User: The target is a bacterial TfoX N-terminal domain-containing protein.

Target sequence: MAYSEDIATHIRQALAHLPDVEEKKMFGGLAFMVNNKMCMTANANRMMCRIDPALHEEALQREGCTTVVMKGREYRGYVYIHADSLKTPADFDYWVSLAVDFNEKIKDA

Starting nanobody, numbered sequentially: DVQLVESGGGLVQPGGSLRLSCAASESISSILVLAWYRQGPGEQRELVAVIVRSGSTNYADSVKGRFTISRDNAKNMVYLLMSNLRPEDTAVYYCNRASRDPWGQGTQVTVSS

Folding the sequences together gives this model.
Amino acid sequence: MAYSEDIATHIRQALAHLPDVEEKKMFGGLAFMVNNKMCMTANANRMMCRIDPALHEEALQREGCTTVVMKGREYRGYVYIHADSLKTPADFDYWVSLAVDFNEKIKDA
Amino acid sequence: DVQLVESGGGLVQPGGSLRLSCAASESISSILVLAWYRQGPGEQRELVAVIVRSGSTNYADSVKGRFTISRDNAKNMVYLLMSNLRPEDTAVYYCNRASRDPWGQGTQVTVSS
Repeated sequence: MAYSEDIATHIRQALAHLPDVEEKKMFGGLAFMVNNKMCMTANANRMMCRIDPALHEEALQREGCTTVVMKGREYRGYVYIHADSLKTPADFDYWVSLAVDFNEKIKDA
Repeated sequence: DVQLVESGGGLVQPGGSLRLSCAASESISSILVLAWYRQGPGEQRELVAVIVRSGSTNYADSVKGRFTISRDNAKNMVYLLMSNLRPEDTAVYYCNRASRDPWGQGTQVTVSS
């Protein structure tokens, strides 16, 4: 199981102000659990984000963003962002904002 | 509850410009995701532009390069600058925090030759 230390470091820094963040090896990488729910994952050459499913189609308009597919099934609200599309702090901040916003919406669900 | 009130719509000729405004009843500085949506005659409401707290943006393909979303946290305002308007941009435009109830009344934009 391998993941990008650069991506993981950026995610860790972006989530440092939040309580209840745990790191767990899962989904083929390093998952960041926030409020006991998967929020973001660092993988070898991409990052996974859990975002509001209502924003899924528009999120796909952003370069490098694709739907998570597992065992042939598409998972609405889960996206991969390729590392080549995560070149600046602003690129990370966009995805972090969407993921954290959604986590806050569902934290007590 | 943050209330968001849209304004600035109107009748404009193709190729024209408009700036829509969205006034918030409370501070928006802590709101992570703000967006403009639109609903044309007989259509579903669709996302037009997104701006996150850091200022990063994303746009629907149909408006990319023509529309600019911005936020002014000091004035509690969100803006949509629309240029090179086309008849298909005719819609009621809404400002919202990531598609949450309740929605405002919106502001009508009509692009007519």

All structures and binding effects here are computed, with no experimental measurement behind them.

What does Y59H in the binder do to the interaction with the target?

Reply: It is predicted to tighten it. In CDR2, histidine only grazes the target's E58 and Q61, as tyrosine did. The gain may be indirect, since the binder's nearby D61 picks up a backbone hydrogen bond to target Q61. Y59H is carried forward.

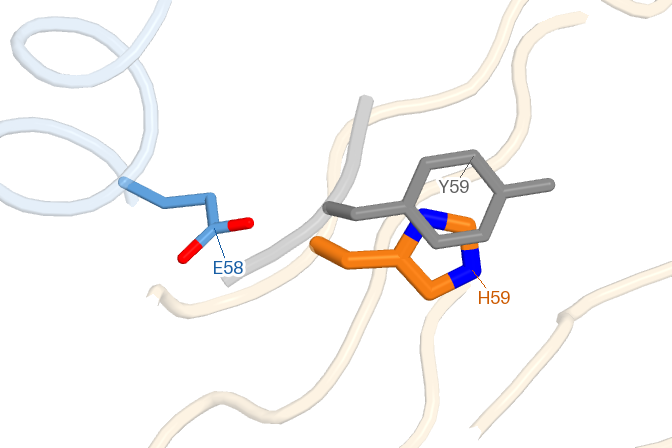
Y59H near target E58, with the old side chain gray, the new one orange and target residues blue. In every panel, a dashed line is a polar contact in that particular model; the description keeps to bonds found in a majority of the models.

User: Suppose S54G is added. Does the binder get poorer?

Reply: Yes, far poorer than the best design so far, with no reliable binding mode predicted. This CDR2 serine rests against target D93. Glycine removes that side chain and may also make the loop too flexible.

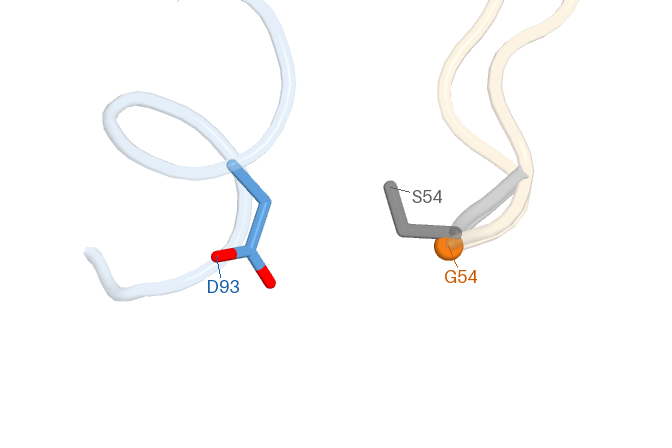
S54G with target D93.

User: Is it true that R97M leaves binding unaffected?

Reply: No, predicted binding drops sharply, and no convincing complex forms. The binder's R97, in CDR3, has no stable contact with the target, so the contacts don't explain this. It might support the loop's shape.

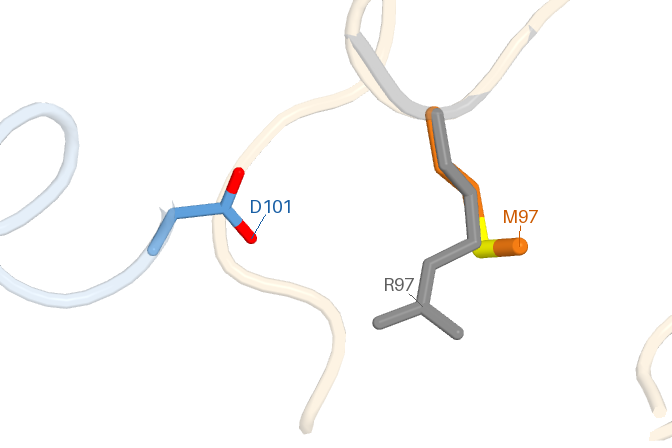
R97M laid onto the earlier design's pose, with target D101.

User: Is L32F deleterious to binding?

Reply: Yes, severely so in the prediction, which finds no dependable placement for the binder. This CDR1 leucine lies against target V100 and D101, where a broad, rigid ring may not fit.

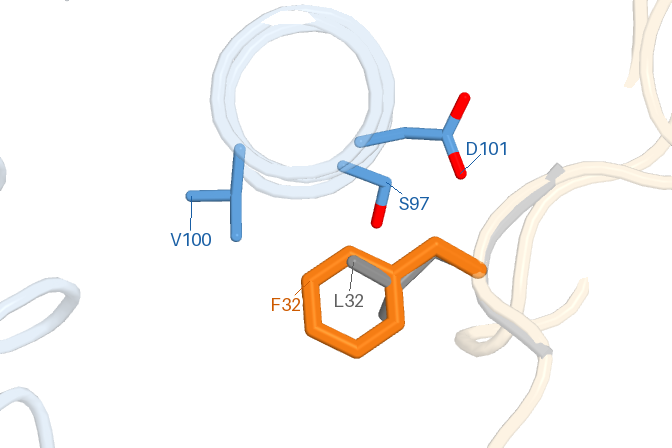
L32F with target S97, V100 and D101.

User: Is S99Y affinity-enhancing, affinity-reducing or neutral?

Reply: Strongly affinity-reducing, as modelled. The CDR3 serine makes a backbone hydrogen bond to target K105, whereas the tyrosine mutant has no well-defined bound position. The much larger side chain probably prevents the loop's close approach.

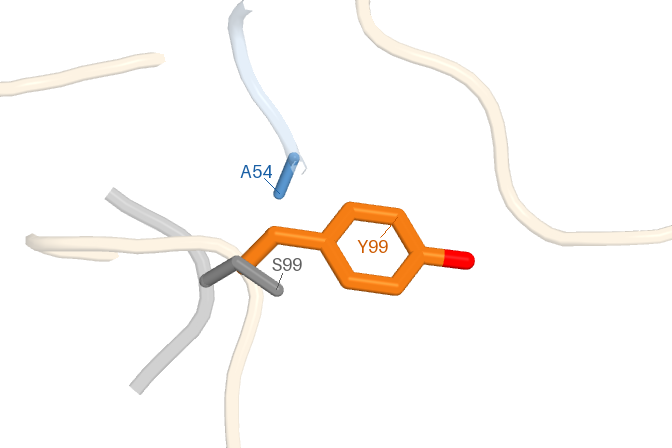
S99Y laid onto the earlier design's pose, with target A54.

User: With L32R, does the binder become less sticky toward the target?

Reply: No, it is predicted to become stickier. Arginine keeps leucine's packing against target V100 and D101 and adds a salt bridge to E104. Unlike phenylalanine, it offers a slender, flexible stem and a positive tip, which seem to suit this acidic patch. The binder's S54 also gains a hydrogen bond to target D93. L32R is kept alongside Y59H.

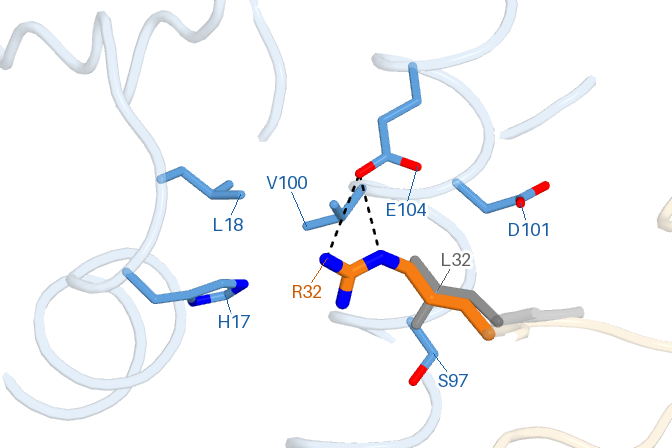
L32R with target V100, D101 and E104.

User: What does S99T do to the interaction?

Reply: It tightens the modelled interaction. Threonine retains the backbone hydrogen bond to target K105, adds hydrogen bonds to D52 and K105, and packs against D52. Its extra methyl group may position the hydroxyl well without tyrosine's bulk. The best design so far becomes Y59H+L32R+S99T.

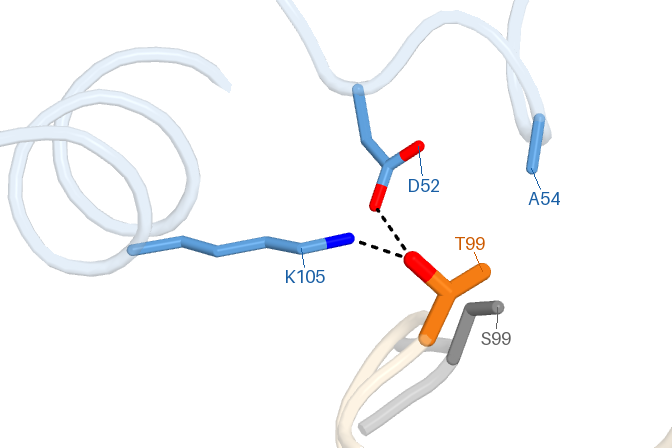
S99T with target D52, A54 and K105.

User: Would V50H make this a poorer binder?

Reply: Yes, a poorer one is predicted. The CDR2 valine only brushes target L55 and Y94, while histidine packs against L55 and hydrogen-bonds to E58 and Y94. Other hydrogen bonds appear nearby, but the binder's N58 loses its packing on target Y94, and its D61 loses hold of target Q61. The rearrangement apparently costs more than the new bonds repay.

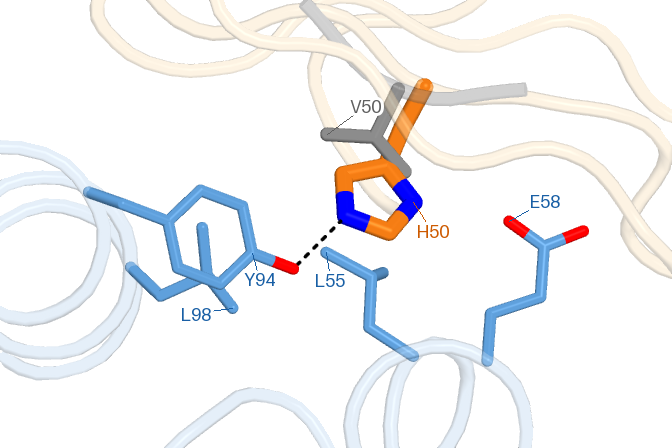
V50H with target L55, E58, Y94 and L98.

User: Does V33T leave binding unaffected?

Reply: No, computed binding falls steeply, leaving no trustworthy arrangement of the pair. This CDR1 valine sits against target L98 and D101. Threonine is nearly the same shape, so the likely problem is placing a hydroxyl where a methyl group suits the nonpolar L98.

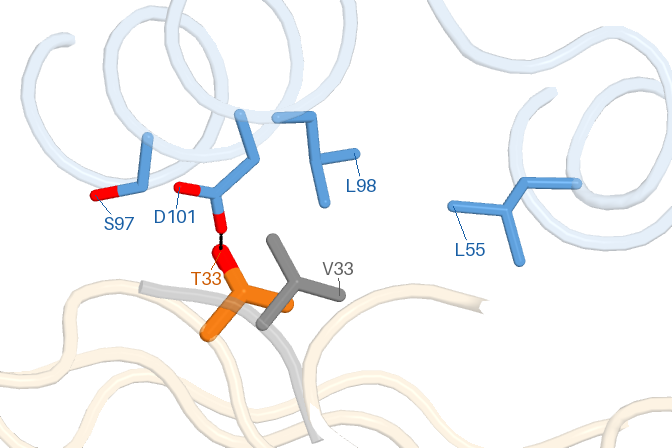
V33T with target S97, L98 and D101.

User: Is S56Y deleterious?

Reply: Yes, it is predicted to be. The CDR2 serine touches target Y94, and tyrosine extends that packing to R62 and A90, while the binder's R32 gains a hydrogen bond to target H17. These added contacts don't account for the decline, and the serine stays.

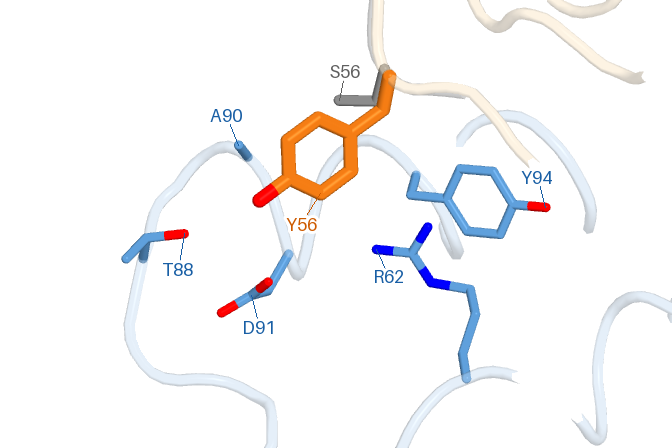
S56Y with target R62, A90 and Y94.

User: How would you categorise N58L?

Reply: Affinity-reducing, by prediction. The binder's N58, in CDR2, hydrogen-bonds to the backbone of target E58 and lies against R62 and Y94. Leucine touches all three but cannot make that bond, which suggests that packing alone is not enough here.

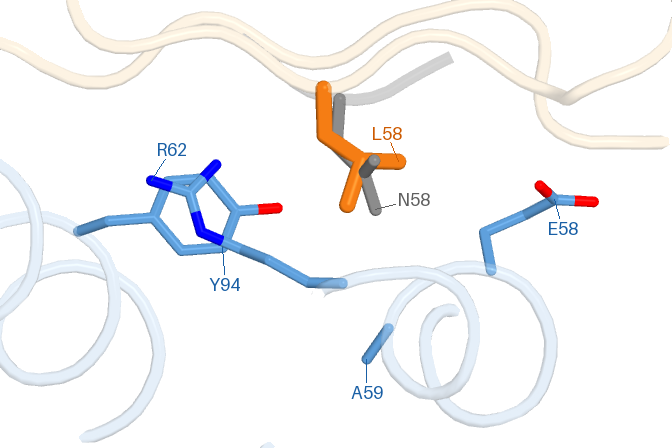
N58L with target E58, R62 and Y94.

User: Does V50T make the binder less sticky?

Reply: Yes, it is expected to be much less sticky. Threonine trades valine's light touch on target L55 and Y94 for hydrogen bonds to E58 and Y94, plus packing on E58. As with histidine, new polar contacts bring no benefit, perhaps because they don't repay the cost of removing water from these groups.

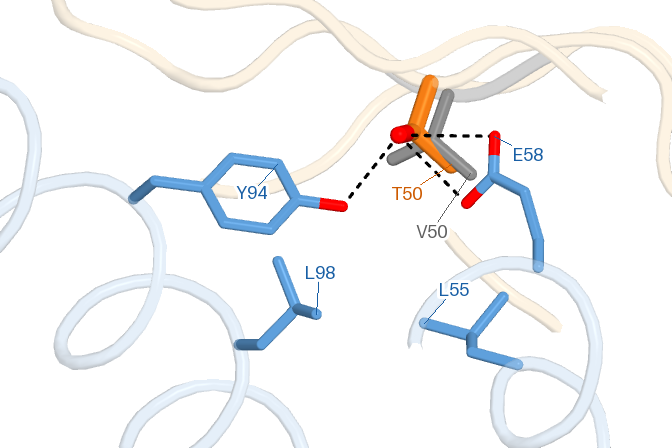
V50T with target L55, E58, Y94 and L98.

User: What does R100F do to the interaction?

Reply: It loosens it drastically in the prediction, and no credible complex remains. The CDR3 arginine forms a salt bridge with target D101, hydrogen-bonds to that residue's backbone and packs against K105. Phenylalanine has neither the charge nor the hydrogen-bond donors, so it probably removes a key anchor.

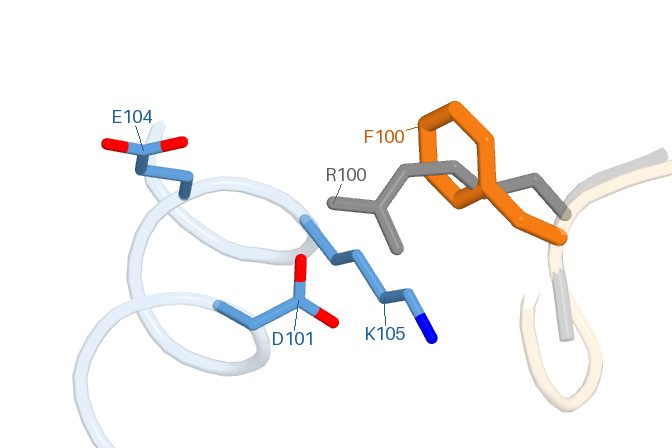
R100F with target D101, E104 and K105.

User: Suppose N58Q is present. Is the binder poorer?

Reply: No, it is predicted to be better. Glutamine gives up asparagine's bond to the target's E58 backbone and its contact with Y94, but hydrogen-bonds to Q61 and R62 while packing against E58 and R62. One more carbon seems to bring the amide within reach of these partners. The binder's R32 also settles against target S97. The best design so far is now Y59H+L32R+S99T+N58Q.

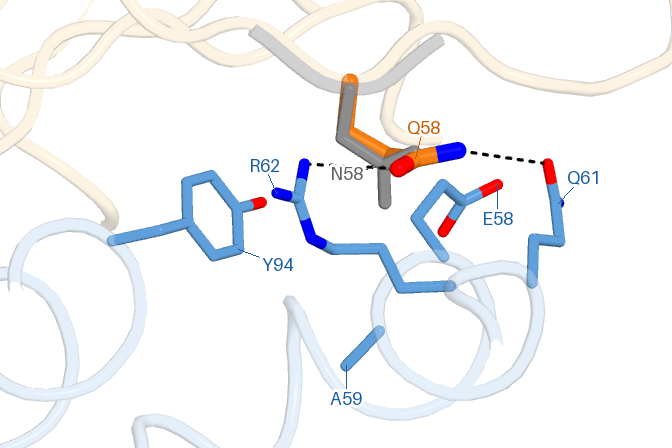
N58Q with target E58, Q61, R62 and Y94.

User: Is binding unaffected by V52W?

Reply: No, predicted binding drops heavily, and the binder finds no clear seat. This CDR2 valine nestles against target Y94 and S97, and tryptophan is probably too large for that space on the helix.

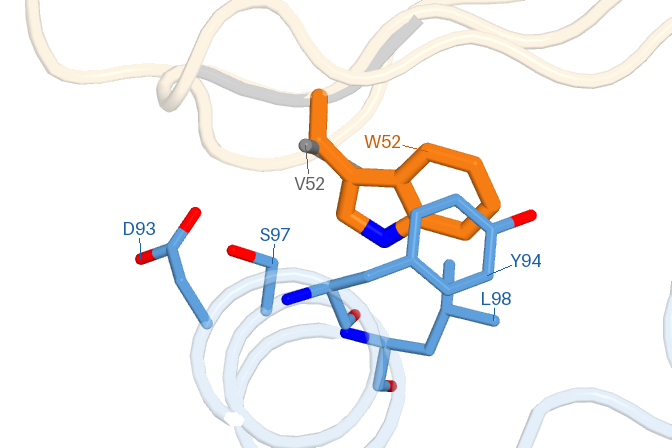
V52W laid onto the earlier design's pose, with target D93, Y94, S97 and L98.

User: Is R32A deleterious?

Reply: Yes, it weakens predicted binding. In the best design so far, R32 hydrogen-bonds to target H17, packs against S97 and V100, and forms the salt bridge with E104. Alanine keeps only the S97 contact, supporting the idea that arginine's reach and charge matter.

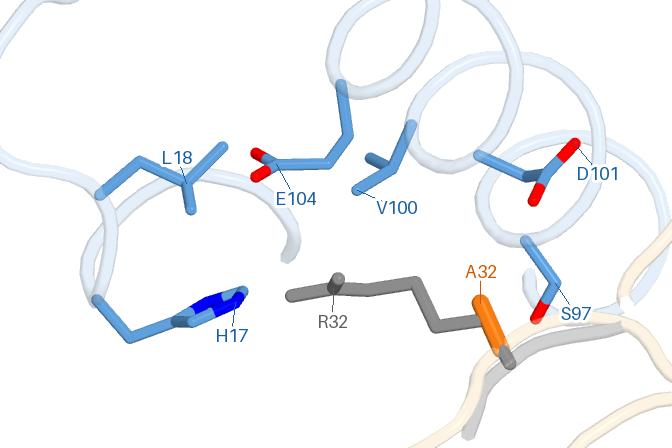
R32A with target H17, S97, V100 and E104.

User: Which category does T57A fall into?

Reply: Affinity-neutral, as computed. This CDR2 position hydrogen-bonds to target R62 through its backbone, which alanine does too, so the side chain seems to matter little. With no clear gain, T57 is retained.

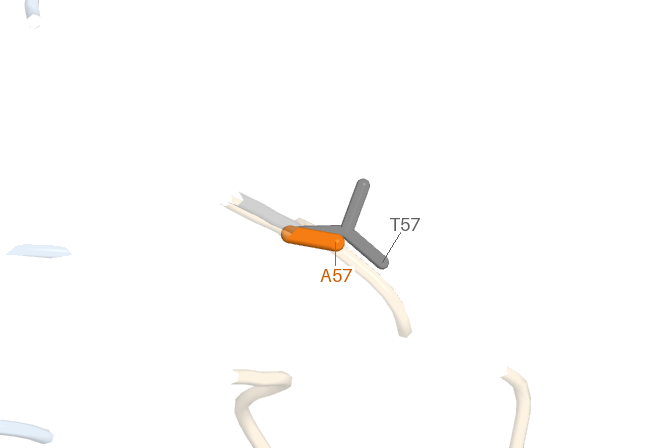
T57A, with no target residue close enough to be drawn.

User: With V50M, is the binder less sticky?

Reply: Yes, far less in the prediction. Valine skims target L55, Y94 and L98, whereas methionine packs only against L55, and the binder's A60 loses contact with target E58. Since methionine is nonpolar, polarity cannot be the whole story at this position. All three replacements suggest a need for valine's combination of compact shape and nonpolar character.

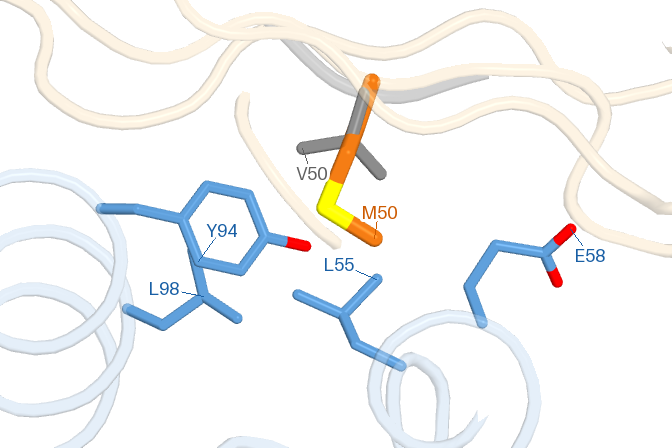
V50M with target L55, E58, Y94 and L98.

User: What does Q58R do to the interaction?

Reply: It is predicted to loosen it greatly. Arginine packs against target R62 and Y94, but loses glutamine's hydrogen bonds to Q61 and R62 and puts a positive charge beside R62. Repulsion may explain the wider losses: the binder's T57, A60 and R32 let go of target R62, E58 and S97, respectively.

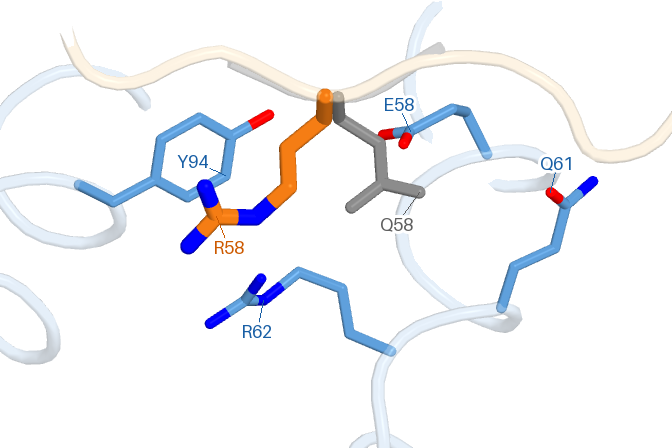
Q58R with target E58, Q61, R62 and Y94.

User: Which design is best overall, and what does this target want from a binder?

Reply: The best is L32R+N58Q+Y59H+S99T, predicted to bind far better than the starting nanobody, with a confidently modelled interface.

Final sequence: DVQLVESGGGLVQPGGSLRLSCAASESISSIRVLAWYRQGPGEQRELVAVIVRSGSTQHADSVKGRFTISRDNAKNMVYLLMSNLRPEDTAVYYCNRATRDPWGQGTQVTVSS

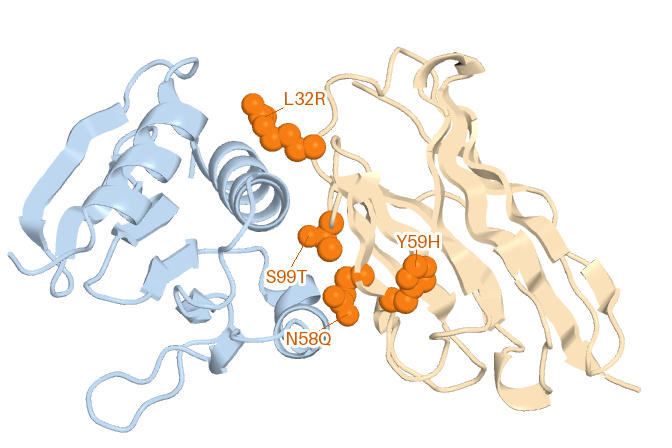
The final complex, with the target pale blue, the binder pale orange and side chains that differ from the start as orange spheres.

The predictions favor arginines at binder positions 32 and 100, paired with the target's acidic E104 and D101. Between CDR1 and CDR2, they favor compact nonpolar side chains: binder V33, V50 and V52 face the target surface around Y94, S97 and L98, and the untested framework L47 covers target L55 and E58.

Around that patch, they favor neutral hydrogen-bonding groups of the proper length: binder S54 for target D93, Q58 for target Q61 and R62, and T99 for target D52 and K105. Binder position 57 contributes through its backbone and tolerates alanine. Histidine is preferred to tyrosine at 59, and R97 is worth keeping, though neither has a strong direct contact.

In the binder, the predictions argue against aromatic rings at 32, 52, 56, 99 and 100, polar replacements at 33 and 50, methionine at 50, glycine at 54, and leucine or a positive charge at 58. Extra contacts alone are a poor guide, since several mutants gain them and still lose predicted affinity.